Client: The target is a DUF1573 domain-containing protein from Lewinella sp. 4G2: MLFALLLTVISWSQQADLPVQWVGNKDVVLGTIPRGEDHTITYQFRNLTDGPLLIENVRTSCGCTSSDWEERPVAPDSFGSINVTYDSTKRGYFRKNVKVFFVGHRGGHRLSLSGFVE

The starting nanobody is: QVQLQESGGGLVQAGGSLRLSCAASGSTFSIYSMGWYRQAPGKQRELVAHSFTDGTEAYADSVKGRFTISRDNAKNTVYLQMNSLKPEDTAVYYCNALQRLSSDYGKAYWGQGTQVTVSS

Folding the sequences together gives this model.
Amino acid sequence: MLFALLLTVISWSQQADLPVQWVGNKDVVLGTIPRGEDHTITYQFRNLTDGPLLIENVRTSCGCTSSDWEERPVAPDSFGSINVTYDSTKRGYFRKNVKVFFVGHRGGHRLSLSGFVE
Amino acid sequence: QVQLQESGGGLVQAGGSLRLSCAASGSTFSIYSMGWYRQAPGKQRELVAHSFTDGTEAYADSVKGRFTISRDNAKNTVYLQMNSLKPEDTAVYYCNALQRLSSDYGKAYWGQGTQVTVSS
Repeated sequence: MLFALLLTVISWSQQADLPVQWVGNKDVVLGTIPRGEDHTITYQFRNLTDGPLLIENVRTSCGCTSSDWEERPVAPDSFGSINVTYDSTKRGYFRKNVKVFFVGHRGGHRLSLSGFVE
Repeated sequence: QVQLQESGGGLVQAGGSLRLSCAASGSTFSIYSMGWYRQAPGKQRELVAHSFTDGTEAYADSVKGRFTISRDNAKNTVYLQMNSLKPEDTAVYYCNALQRLSSDYGKAYWGQGTQVTVSS
């Protein structure tokens, strides 16, 4: 009992140190989209830290997904944006993950987009 | 891949000054945004100052007017001049190099850190 509580406290402490609050849905569903047209989704976050926040990296799961994001620091309580574009060249269902990392902070933040290319 | 080595830390009295240096090797210095972060015991690592490749700078509000970042591309070195030091500035200071080659790529490189201790 005591040992299990200590383990859960350690886990929560690591997760509770998140630097941002994501605005809206992290898992975006595009529905049915036509083949060959790019689709761009904007993910926004609020900086919860008391200092400037830099995006370190935005990783996409394939070359069919690209991203564009704020290069400059996001001020405390201000909003940053990450634009994610899917090129929709392959027919069928898709689900693509995007992982966002902030300089000086542990862990990645998972975003997703999914849909069906006709 | 860049390698970073900090120097210039130490013990200083409140109101004093220190200059930190960070020497970069193993890669072209000019492609990196360079920065200084600090971490006090029990706290998260926080941005202190950052020098972007286009020459613009960013500072934490707590150090504006007291700290100045500068870079010398010929020496592959970034500096942090710290004036009017306070006990609250006590931390391990880390040099950071941030490489952005494309919109989908970024990687941060870190030095091993240098201790700064400000006594009252």

Where do they meet?

Consultant: At target strands carrying Leu54 to Asn57, Ser67 and Asp68, and loops carrying Pro52, Trp69, Glu71 to Pro73, and Val103. The nanobody uses CDR2, CDR3 and its framework. Numbering runs sequentially along each chain, not by an antibody scheme. All structures and outcomes here are computed, not measured.

Client: What do Arg100→Leu and Asp104→Gly do in CDR3?

Consultant: The variant underperforms the start in silico, with no reliable pose. Arg100 normally hydrogen-bonds to the target backbone at Ile55 and Glu71, and Asp104 to target Ser67. Neither replacement side chain can do that, so either loss could matter.

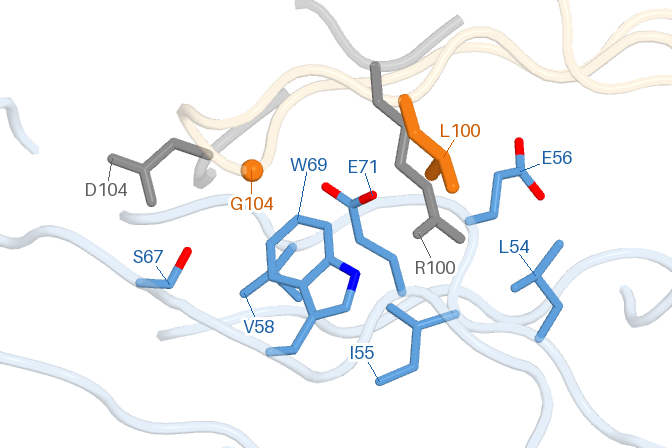
Arg100→Leu and Asp104→Gly near target Ile55, Ser67 and Glu71, with old side chains gray, new ones orange and target residues blue. These views use one predicted model apiece and draw its polar contacts as dashes; the discussion ignores those that don't recur across predictions.

Client: And Asn96→Ala with Ala108→Tyr, also in CDR3?

Consultant: This pair also underperforms in silico, and its placement is uncertain. Asn96 only grazes target Val103, while Ala108 lies against target Glu56 and bonds to it through the backbone. Tyrosine may crowd that spot, though the substitutions aren't separated.

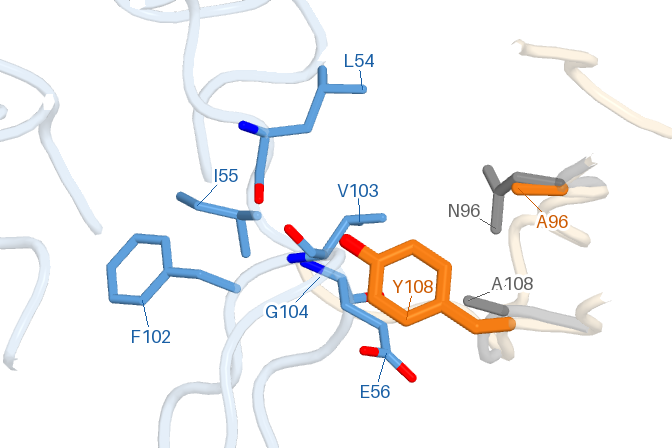
Asn96→Ala and Ala108→Tyr laid onto the earlier pose, near target Glu56 and Val103.

Client: What about Tyr59→Gln in CDR2 with Leu98→Ser in CDR3?

Consultant: In silico it underperforms the start, without a dependable pose. Tyr59 merely brushes target Pro52, but Leu98 rests on target Glu56 and Val103. Small, polar serine would probably cover that valine poorly.

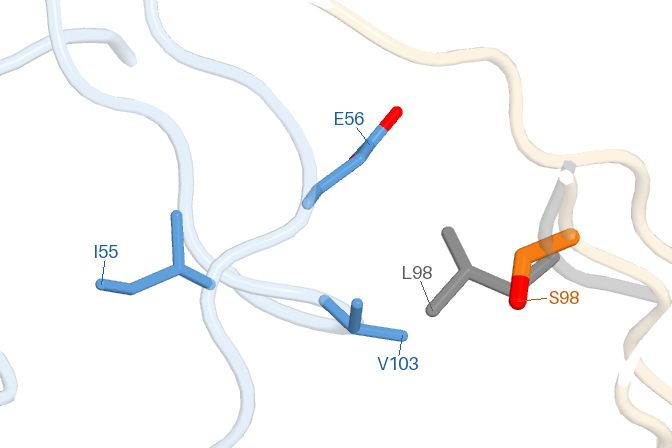
Leu98→Ser laid onto the earlier pose, near target Glu56 and Val103.

Client: Thr56→Leu, in CDR2?

Consultant: It draws level with the start in silico. Threonine hardly reaches target Arg72, whereas leucine settles against it. Elsewhere, binder Ser103 loses a backbone hydrogen bond to target Ser67. The start remains the running best.

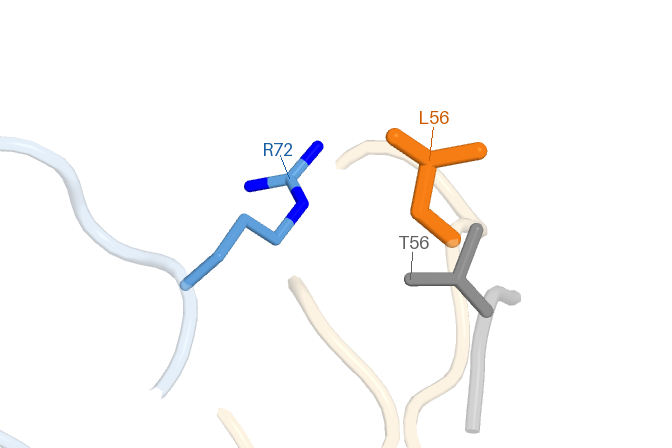
Thr56→Leu beside target Arg72.

Client: How do Ser103→Ile and Ala108→Lys fare in CDR3?

Consultant: They underperform in silico, leaving the pose unresolved. Ser103 hydrogen-bonds with target Ser67, and isoleucine lacks its hydroxyl. Lysine complements target Glu56 in charge, but may be too long for alanine's place.

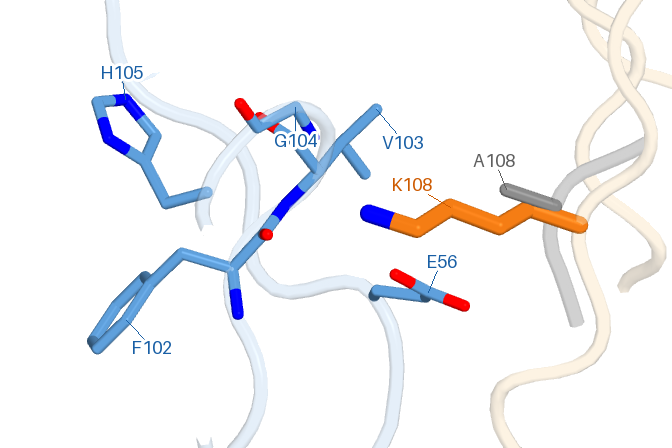
Ala108→Lys laid onto the earlier pose, near target Glu56 and Val103.

Client: And Thr56→Phe?

Consultant: This variant outperforms the start by a wide margin in silico and becomes the running best. Phenylalanine lies against target Arg72, and the same Ser103 bond disappears. Leucine makes that contact too, so the difference plausibly comes from the flat aromatic ring, which suits arginine's positively charged guanidinium group.

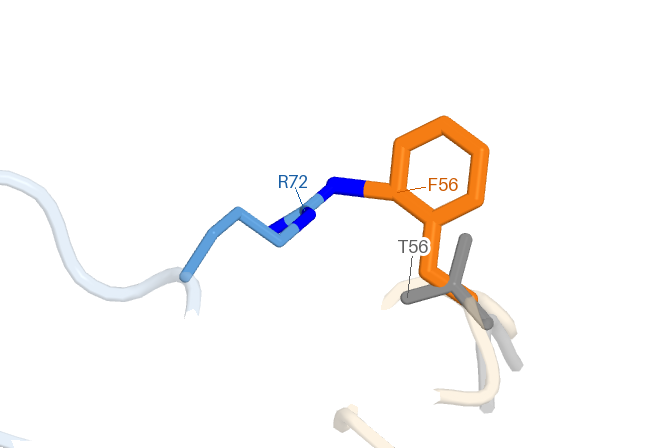
Thr56→Phe beside target Arg72.

Client: What happens with Phe52→Tyr in CDR2 and Gly106→Thr in CDR3?

Consultant: Together they underperform badly in silico, and no trustworthy pose emerges. Phe52 nestles among target Leu54, Arg72 and Pro73, where an added hydroxyl may not fit. Gly106 skims target Glu56 and Asn57, and threonine could restrict the loop there.

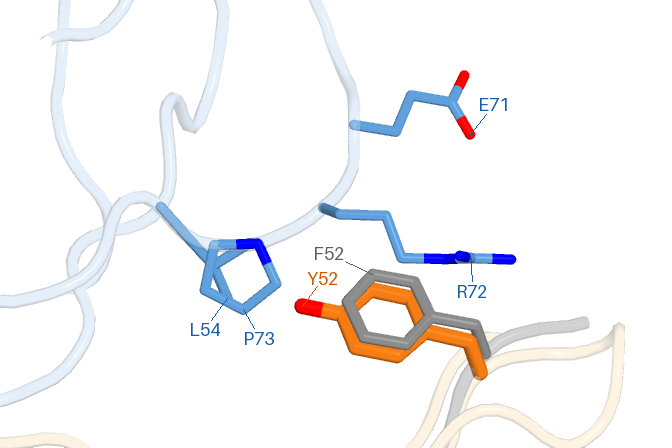
Phe52→Tyr near target Leu54, Arg72 and Pro73.

Client: Leu98→Ile with Arg100→Leu?

Consultant: In silico the pair heavily underperforms the running best, with no settled pose. Leu98 covers target Leu54, Glu56 and Val103, and isoleucine branches differently. Arg100 at this stage forms a salt bridge with target Asp68, bonds to the backbone of Trp69, and leans on Trp69 and Glu71.

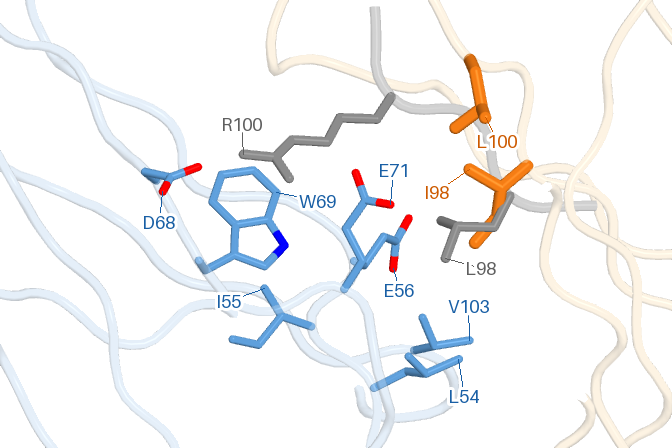
Leu98→Ile and Arg100→Leu laid onto the earlier pose, near target Leu54, Asp68, Trp69 and Val103.

Client: What about Arg100→Leu alone?

Consultant: It severely underperforms in silico, again without a reliable pose. This substitution is therefore damaging by itself, so the previous variant says little about isoleucine. Leucine offers neither charge nor hydrogen-bond donors, which the patch around target Asp68 and Glu71 apparently needs.

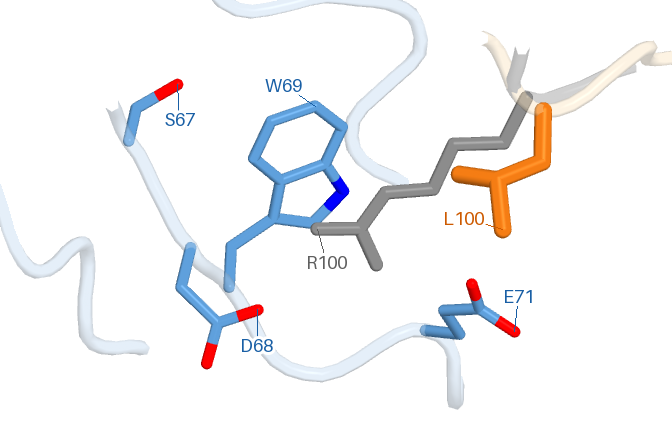
Arg100→Leu laid onto the earlier pose, near target Asp68, Trp69 and Glu71.

Client: And Phe56→Glu?

Consultant: Glutamate underperforms by a long way in silico, and the pose becomes uncertain. It could in principle pair with target Arg72, but binder Asp54 already does so in the starting design. The ring's broad surface seems more useful than another acid.

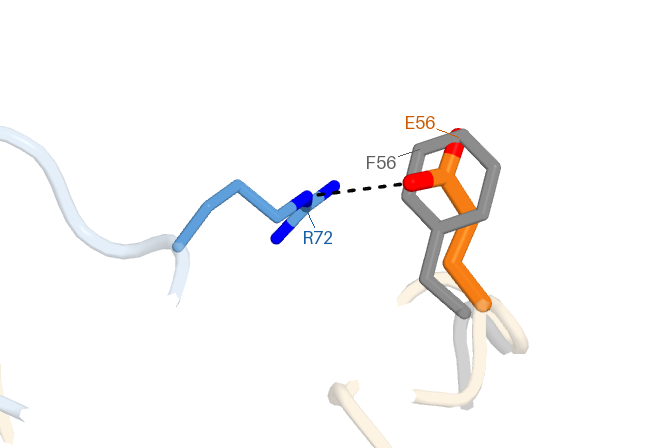
Phe56→Glu beside target Arg72.

Client: How about Gly106→Ile and Lys107→Gln in CDR3?

Consultant: The variant sharply underperforms in silico and cannot be placed with confidence. Both original residues only brush target Glu56, and the glycine also Asn57, so contacts explain little. Lost flexibility or lost positive charge might be responsible.

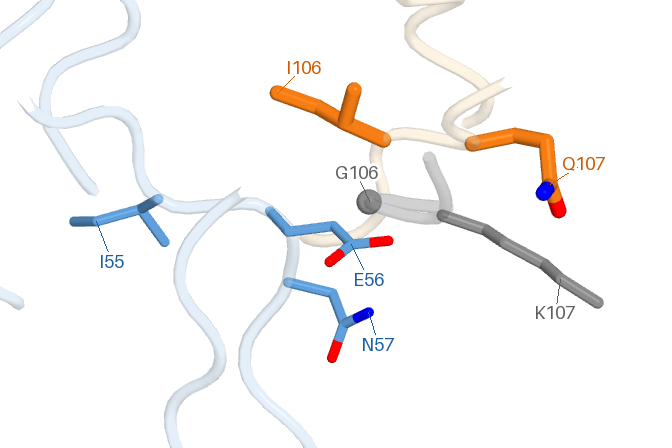
Gly106→Ile and Lys107→Gln near target Glu56 and Asn57.

Client: What of Phe29→Ser in CDR1 with Ala108→Ser?

Consultant: This one greatly outperforms the running best in silico, and both substitutions carry forward. Ser108 stays against target Glu56, with a side-chain hydrogen bond replacing alanine's backbone one. Position 29 has no stable target contact either way, though it could act indirectly, so neither gets sole credit.

Nearby, binder Tyr32 now meets target Glu71, and binder Asp104 meets target Ser66. Binder Phe56 takes over from Ala58 on target Pro73, and binder Leu98 leaves target Glu56.

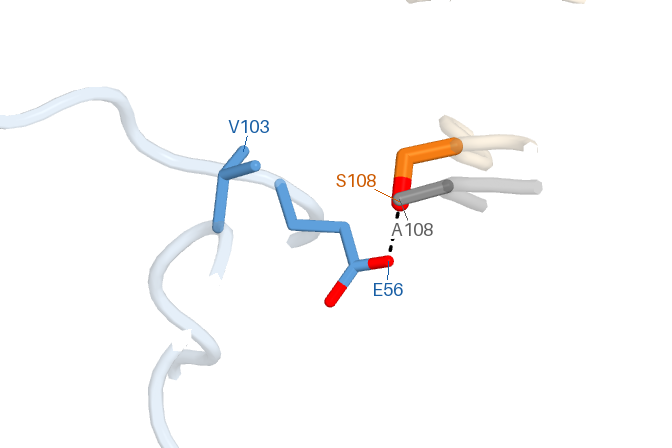
Ala108→Ser near target Glu56 and Val103.

Client: And Phe52→Leu with Arg100→Leu?

Consultant: In silico it underperforms drastically. The nanobody docks differently, and neither leucine keeps a steady hold on the target. Gone are Phe52's contacts with target Arg72 and Pro73, and Arg100's salt bridges with target Asp68 and Glu71. Losing the arginine could be explanation enough.

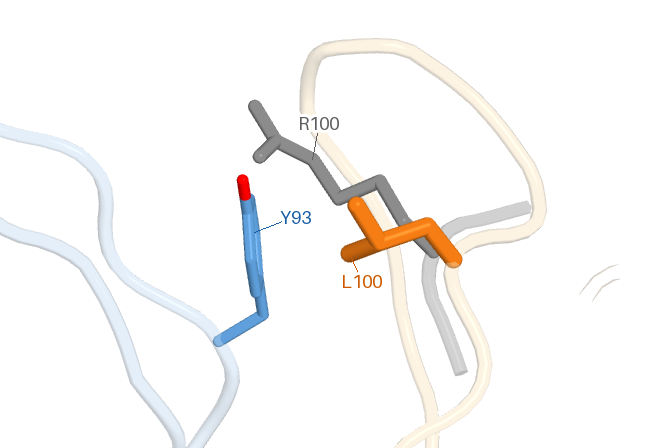
Arg100→Leu near target Tyr93, with the earlier binder laid onto the variant's pose.

Client: What do Asp104→Gly and Tyr105→Glu do in CDR3?

Consultant: They outperform the running best in silico, and both are kept. Asp104's contact with target Ser66 and its bond to the Ser67 backbone vanish, and glycine just grazes target Trp69. Glu105, like the tyrosine, only brushes target Asn57. The contacts don't explain the gain, but the aspartate appears dispensable here.

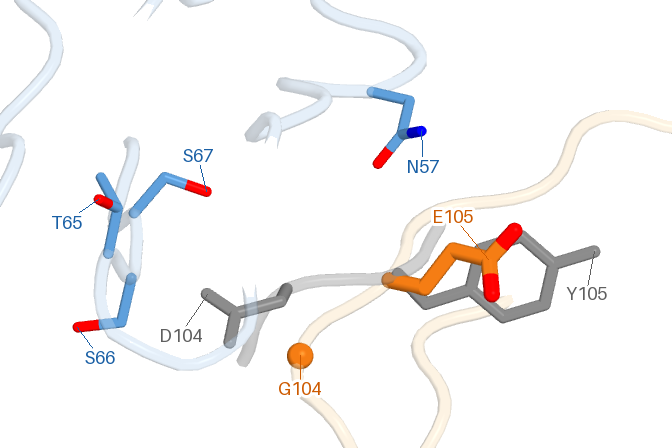
Asp104→Gly and Tyr105→Glu near target Asn57, Ser66 and Ser67.

Client: Leu98→Ile with Ser108→Tyr?

Consultant: That combination underperforms by a large margin in silico, in a different pose. Position 98 moves from target Leu54 and Val103 to Pro52 and Pro73. Tyr108 abandons target Glu56 for Pro52 and Val103, bonding to the backbone of Leu54 and Val103. Perhaps the ring doesn't fit the original arrangement, although isoleucine may contribute.

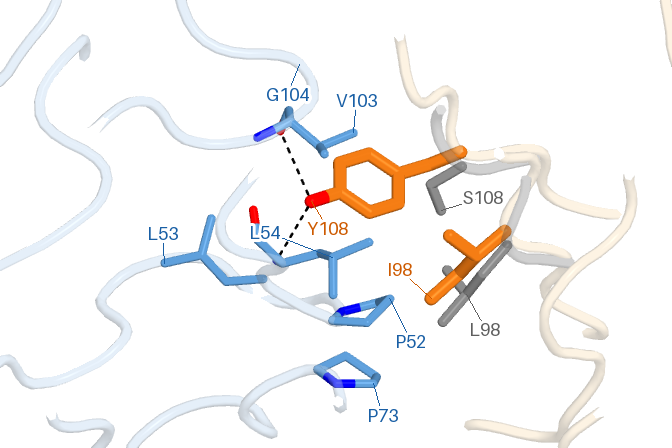
Leu98→Ile and Ser108→Tyr near target Pro52, Leu54, Pro73 and Val103, with the earlier binder laid onto the variant's pose.

Client: And Ser108→Arg?

Consultant: Arginine strongly underperforms serine in silico. It keeps the contact with target Glu56 and adds a salt bridge, while binder Arg100 gains a bond to the target's Ser67 backbone. However, framework Trp110 loses target Gly104. Bulk may be nudging the interface out of place, consistent with the tyrosine and lysine variants.

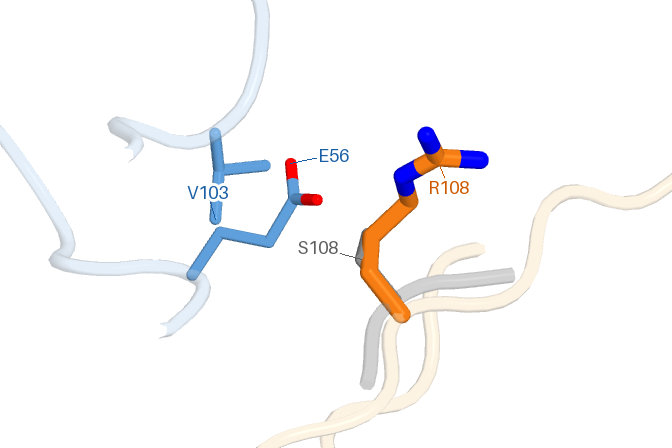
Ser108→Arg near target Glu56 and Val103.

Client: Which design comes out on top?

Consultant: The one carrying Phe29→Ser, Thr56→Phe, Asp104→Gly, Tyr105→Glu and Ala108→Ser. It far outperforms the start in silico, with a confidently predicted interface: QVQLQESGGGLVQAGGSLRLSCAASGSTSSIYSMGWYRQAPGKQRELVAHSFTDGFEAYADSVKGRFTISRDNAKNTVYLQMNSLKPEDTAVYYCNALQRLSSGEGKSYWGQGTQVTVSS

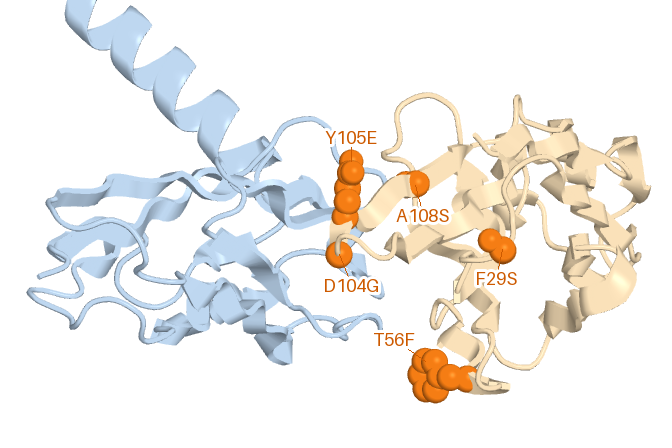
The whole final complex, with the target pale blue, the binder pale orange and side chains that differ from the start as orange spheres.

Client: So what does this target want from a binder?

Consultant: The predictions favor an aromatic ring at binder position 56, against target Arg72 and Pro73, supported by binder Phe52 and the Asp54 salt bridge. They favor arginine at 100, lying on target Trp69 and pairing with the neighboring acids, Glu71 in the final design. Those two positions have direct support from single substitutions.

They also favor a small residue at 108 beside target Glu56. Binder Leu47, His50 and Leu98 cover target Leu54, while binder Tyr37, Leu98 and Trp110 cover target Val103, suggesting that this surface wants nonpolar or ring side chains. Binder Phe52, Leu98 and Gly106, whose backbone bonds to target Asn57, look worth keeping, though they change only in paired substitutions.

The predictions disfavor leucine at 100, glutamate at 56 and bulk at 108, even when that bulk brings a salt bridge.